Client: The target is an Fe-containing alcohol dehydrogenase-like C-terminal domain-containing protein from a marine sediment metagenome.

Target sequence: MLLGSLLAGMALGEAGVGAVHALAHVLGGRHGVGHGVANALFLPYVMAFNRIGCREKYAKVASLLGERVEGLSLDRASLAAVEAVRTLSDDLGIPQRLSDLGIPEDSLDLMAETSMQTQGRILANNPRVVSLSDAKRILREAY

Starting minibinder: MIEPREYSLEEVEELARQGDIEAVIAAVKSSVENAEDSPPDELNNMGSFALARLFIKQKREEAAQ

Consultant: All structures and binding outcomes discussed here come from computation, not from experimental measurement.

Client: What does G47E/L54I do, in the binder's third helix?

Consultant: It is predicted to boost binding. G47 only grazes target S5 and G9, whereas glutamate has the reach to lie against target L6. I54 keeps leucine's contact with target L65, and binder F49 gains one with target L43. Fuller packing may explain the gain, though neither mutation is tested alone. This candidate becomes the working design.

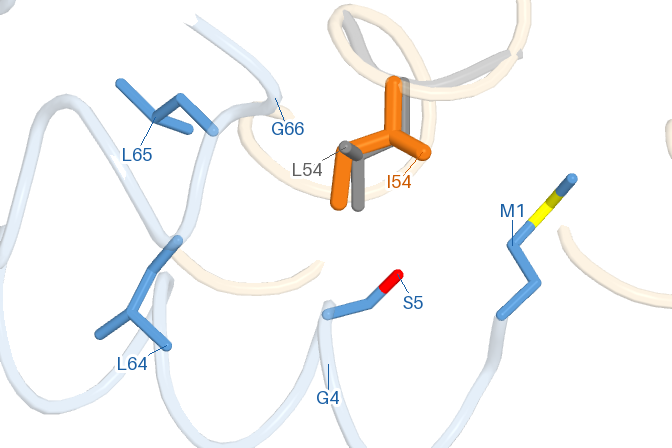
L54I near target L64, L65 and G66, with the old side chain gray, the new one orange and target residues blue. Dashes in these pictures mark polar contacts in a single prediction; some don't hold up in repeat predictions, and the text doesn't count them.

Client: What about E13F, in the first helix?

Consultant: Predicted binding is essentially unchanged. Glutamate and phenylalanine both rest on target L2, so the ring finds no new partner, and binder F49 loses contact with target A40. The working design keeps E13.

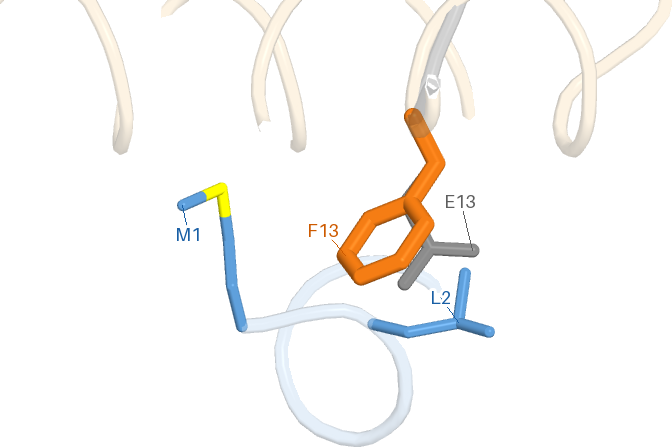
E13F beside target M1 and L2.

Client: And E42Q/E47Y/A52I/R53I, all in the third helix?

Consultant: That candidate is predicted to bind far more weakly, and it has no reliable placement on the target. In the working design, E42 hydrogen-bonds to target H21 and H35, E47 meets L6, and A52 brushes L88. R53 lies along target L65, A84 and L88 and forms a salt bridge with E67. Isoleucine cannot make that bridge, but any of the four mutations could contribute. None is kept.

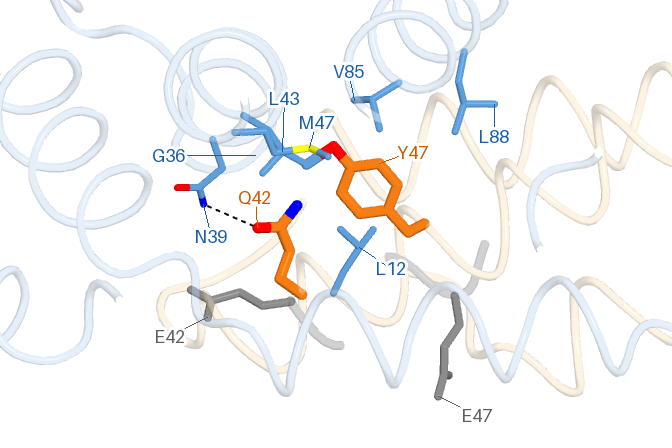
E47Y and E42Q, shown with target L12, G36, N39, L43 and L88.

Client: What happens with E42D alone?

Consultant: The mutation is predicted to boost binding. E42 hydrogen-bonds to target H21 and H35, while D42 bonds to H35 and N39. Aspartate keeps the negative charge on a shorter, less flexible side chain, which probably suits this polar patch better. D42 joins the working design.

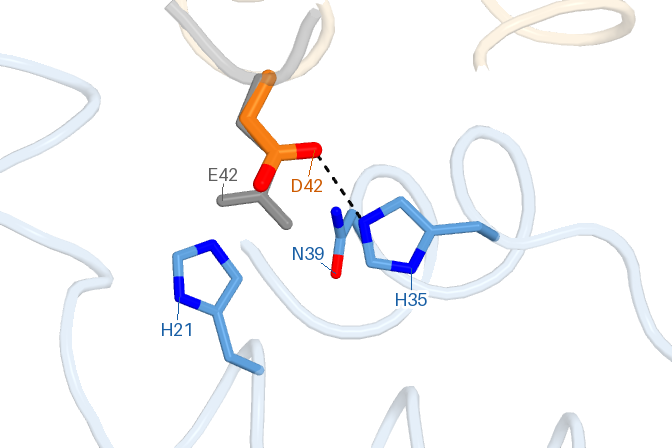
E42D with target H21, H35 and N39.

Client: How does S48L/A50I/I54R/Q58R fare, along the same helix?

Consultant: It is predicted to bind much more tightly. A50 touches target S5 and A8, whereas the larger I50 reaches a hydrophobic cluster of A8, L12, L64 and L65. R54 still lies against target L65 and adds a hydrogen bond to the backbone of L64. Neither L48 nor R58 holds a steady contact, so positions 50 and 54 are the likelier contributors, though neither is isolated. Binder L43 also gains target L6 and G9, while the first helix loses some contacts. All four mutations enter the working design.

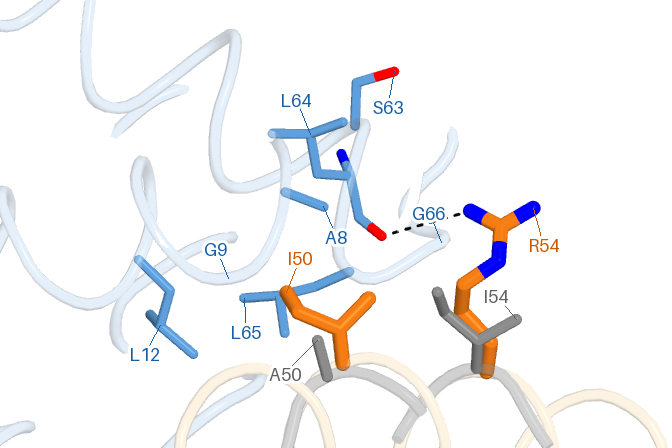
A50I and I54R near target A8, L12, L64 and L65.

Client: What about I25F/V32T, in the second helix?

Consultant: The pair is predicted to diminish binding sharply, leaving no dependable bound arrangement. I25 normally rests on target L92, and V32 on target G36, V37 and I94. A ring may crowd the first site, and threonine's hydroxyl may be unwelcome at the largely nonpolar second. I25 and V32 stay.

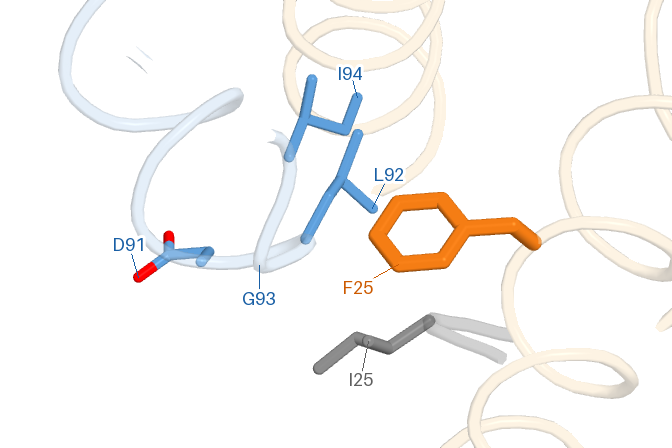
I25F laid onto the working design's pose, near target D91, L92, G93 and I94.

Client: And E10D/R53Y, in the first and third helices?

Consultant: Much weaker binding is predicted. Position 10 goes from grazing target L2 to having no steady contact. Y53 keeps arginine's packing partners and adds target T87, but the salt bridge to E67 becomes a hydrogen bond. Binder K57 pairs with E67 instead, yet D42 loses its bond to target H35, and binder L43 and M46 each lose a contact. Tyrosine may seat the helix less well, although E10D cannot be excluded. Both are dropped.

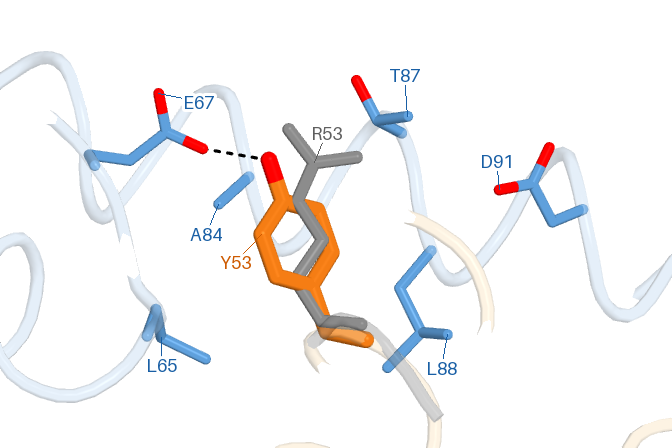
R53Y among target L65, E67, A84, T87 and L88.

Client: What comes of I25K/E47L/F49Y/R54Q?

Consultant: This candidate is predicted to bind more weakly. K25 still meets target L92, but L47 cannot make glutamate's hydrogen bonds to target S5 and the L6 backbone. F49, in the third helix, sits among target L12, A40, L43, L88, L92 and I94. Y49 bonds to S89 but gives up the first three, perhaps because its hydroxyl draws the ring toward a polar partner. Q54 keeps the backbone bond to target L64 while losing L65. The working design stands.

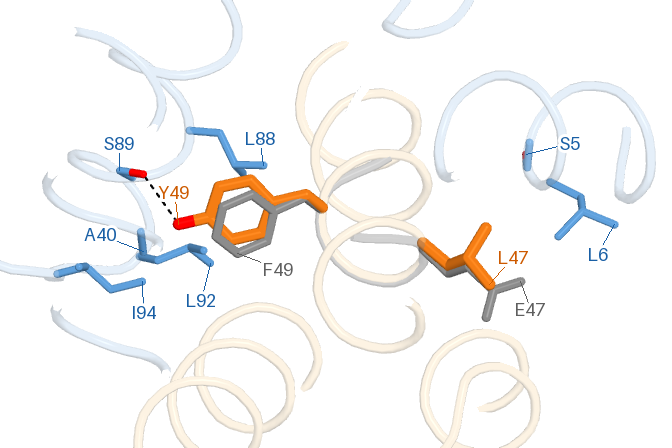
F49Y and E47L with target S5, L6, A40, L88, S89 and L92.

Client: How about D37E/M46R?

Consultant: It is predicted to diminish binding greatly. In the loop before the third helix, E37 preserves aspartate's hydrogen bond to target H25 and its contact with H35. Within that helix, M46 lies on target G9, L12, G13 and L43, and arginine retains all but L43. Binder L43, F49 and I50 each lose a contact too. A charge on this nonpolar surface is the likelier problem, though it is not tested separately. Neither mutation is kept.

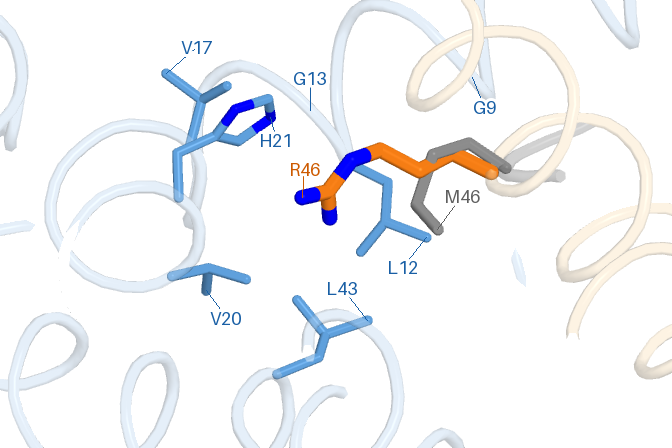
M46R near target G9, L12, G13 and L43.

Client: What is the outcome for L9Q/L43D/E47S/I56V?

Consultant: Binding is predicted to be far weaker. Q9, in the first helix, settles against target L2, but the three third-helix side chains all recede. Binder L43 covers target L6, G9 and M10, whereas D43 has no steady partner. S47 loses glutamate's hydrogen bonds, and V56 only brushes target D91, against which isoleucine packs. These smaller residues probably leave too much surface uncovered. The candidate is set aside.

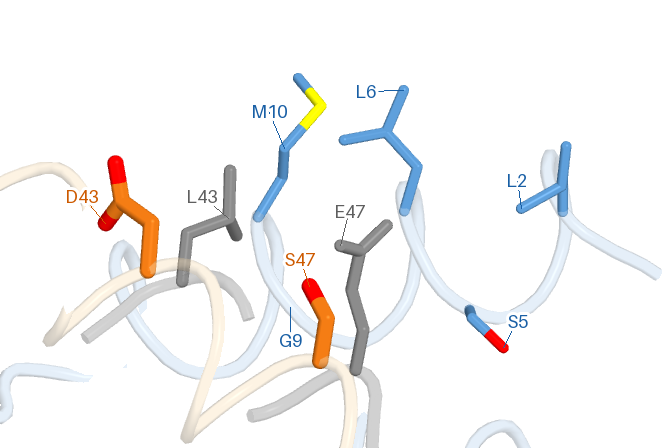
E47S and L43D facing target S5, L6, G9 and M10.

Client: And E47K/F49I?

Consultant: Together they are predicted to diminish binding. K47 touches target S5 without glutamate's hydrogen bonds, and I49 retains only target L88 of the ring's partners. Farther away, binder D37 and D42 lose their bonds to target H25, H35 and N39, with D42 turning to H21. The ring and the glutamate may help position the whole helix, so both remain.

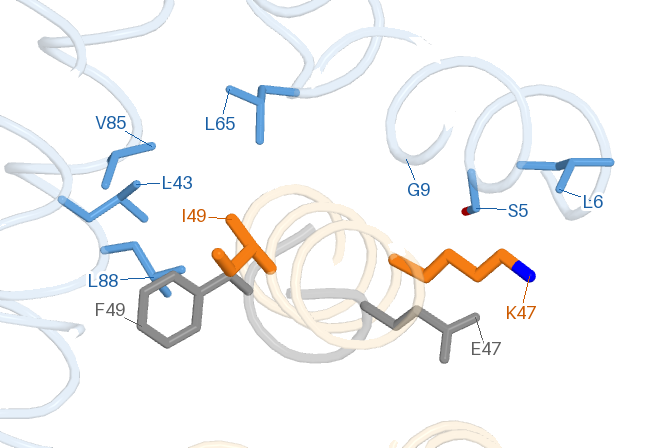
F49I and E47K with target S5, L6, L43 and L88.

Client: What does binder L43V do by itself?

Consultant: It is predicted to bind more weakly. Leucine spans target L6, G9 and M10, but valine reaches only M10, and binder I50 loses target L64. Both side chains are hydrophobic, so the difference probably comes from length and shape. Leucine stays.

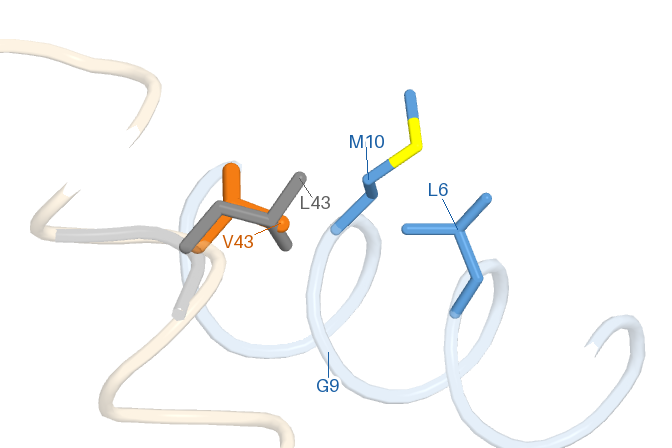
L43V beside target L6, G9 and M10.

Client: What about E13L/N45D/E47D/F49I?

Consultant: The set is predicted to diminish binding severely, and the binder shifts on the target. L13 and D47 have no steady contacts. D45 meets target L6, whereas N45 brushes G36, and I49 touches target L7 and L88 instead of filling phenylalanine's pocket. The bonds from binder D37 and D42 to target H25, H35 and N39 disappear. Keeping the charge at 47 does not preserve its contacts here, though the shift obscures individual effects. Nothing is carried forward.

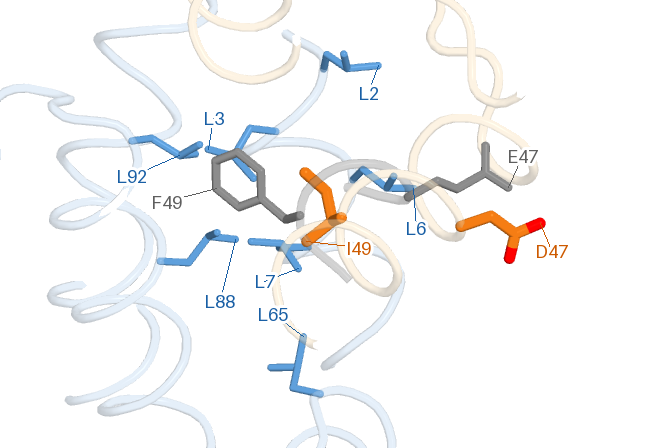
F49I and E47D near target L6, L7, L88 and L92.

Client: How does E13L/I25D/K29Y/E47N turn out?

Consultant: It is predicted to bind much more weakly, with no trustworthy model of the complex. E13 and the second helix's K29 only skim the target, so the more plausible causes are a charge replacing I25 against target L92 and a shorter residue replacing E47. Without dependable new contacts, that remains a guess. The working design is unchanged.

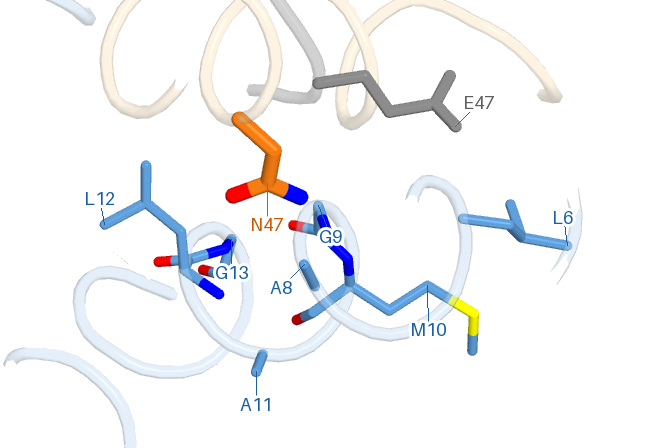
E47N laid onto the working design's pose, near target L6, G9 and M10.

Client: And I50W/R53Y?

Consultant: Weaker binding is predicted. W50 keeps target A8, L64 and L65 but trades L12 for S5, while binder L43 and E47 lose packing nearby. The bulky ring may fit less deeply than isoleucine. Y53 again hydrogen-bonds to target E67 and leaves the salt bridge to binder K57. The two effects cannot be separated, and neither mutation is kept.

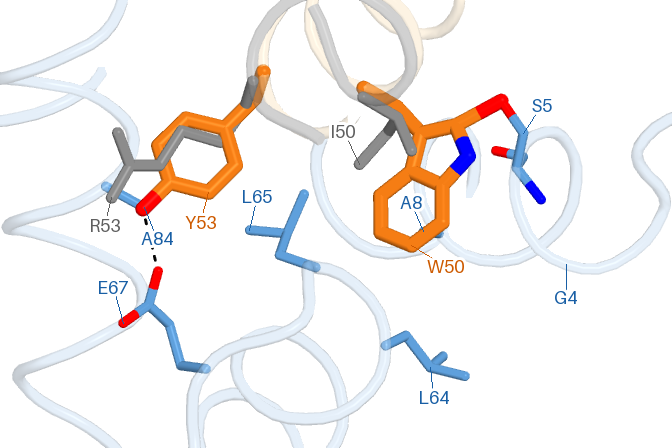
I50W and R53Y with target S5, A8, L64, L65 and E67.

Client: What does I21M/L43E/E47A/I50A give?

Consultant: It is predicted to diminish binding. Position 21, in the second helix, has no steady target contact either way. E43 keeps target G9 and M10 but loses L6, and A47 touches L6 without any hydrogen bond. A50 meets only target S5, vacating the hydrophobic cluster. Binder D37 and D42 also lose their hydrogen bonds, and small gains at target L2 and H21 apparently fail to compensate. The working design stands.

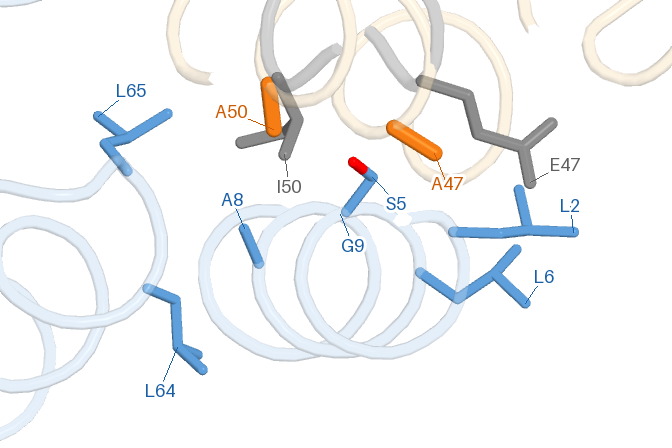
I50A and E47A near target S5, L6, A8, L64 and L65.

Client: What about R53D/K57R?

Consultant: That candidate is predicted to bind far more weakly, and its position on the target is uncertain. R53 pairs with target E67, and K57, one turn along the helix, lies against target G66 and E67. K57R preserves the charge, whereas R53D puts a short acid near an acidic partner. Repulsion and lost packing are plausible, though unproven. Both mutations are dropped.

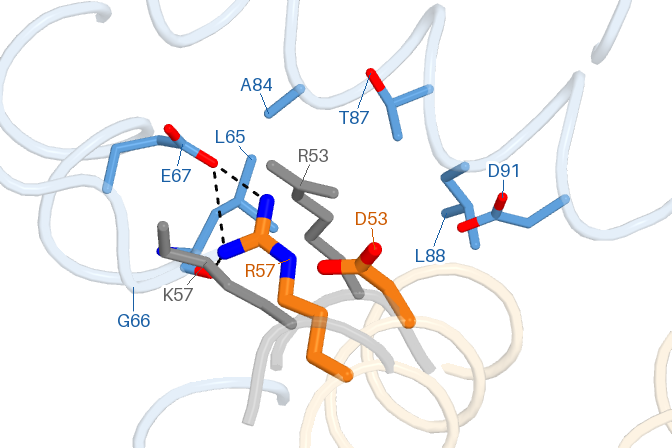
R53D and K57R near target L65, G66, E67 and L88.

Client: Which design comes out best overall?

Consultant: The working design, carrying E42D/G47E/S48L/A50I/L54R/Q58R relative to the start. It is predicted to bind much more tightly than the starting minibinder, with a confidently modelled interface.

Its sequence: MIEPREYSLEEVEELARQGDIEAVIAAVKSSVENAEDSPPDDLNNMELFILARRFIKRKREEAAQ

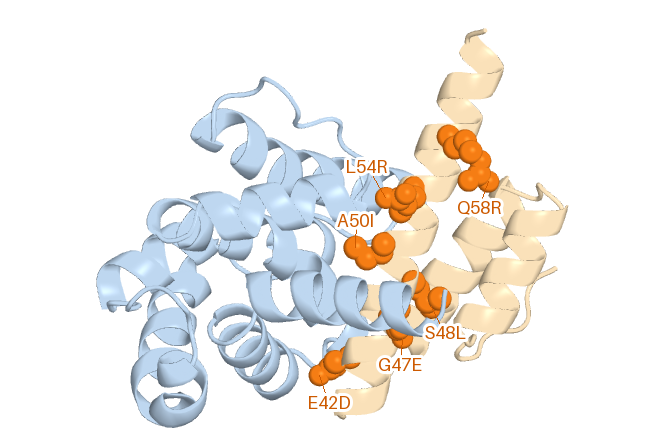
The final complex, with the target pale blue, the binder pale orange and side chains that differ from the start as orange spheres.

Client: So what does this target want from a binder?

Consultant: The predictions favor a hydrophobic face on the third helix: leucine at 43 across target L6, G9 and M10, methionine at 46 over G9, L12 and G13, phenylalanine at 49 between L12, L43, L88 and L92, and isoleucine at 50 against A8, L12, L64 and L65. From the second helix, nonpolar I25, V28 and V32 cover the patch around target V37, L92 and I94.

Around that core, they favor well-matched polar groups. Aspartates at 37 and 42 bond to target H25, H35 and N39, and glutamate at 47 bonds to S5 and the L6 backbone. Arginines at 53, 54 and 60 engage target E67, the L64 backbone and D91, respectively.

They disfavor charges in the hydrophobic face, smaller residues at 43, 49 or 50, added bulk at 25 or 50, and replacing E47 or R53. Most of those cautions rest on combined mutations, so the clearest single-position preferences are aspartate over glutamate at 42 and leucine over valine at 43.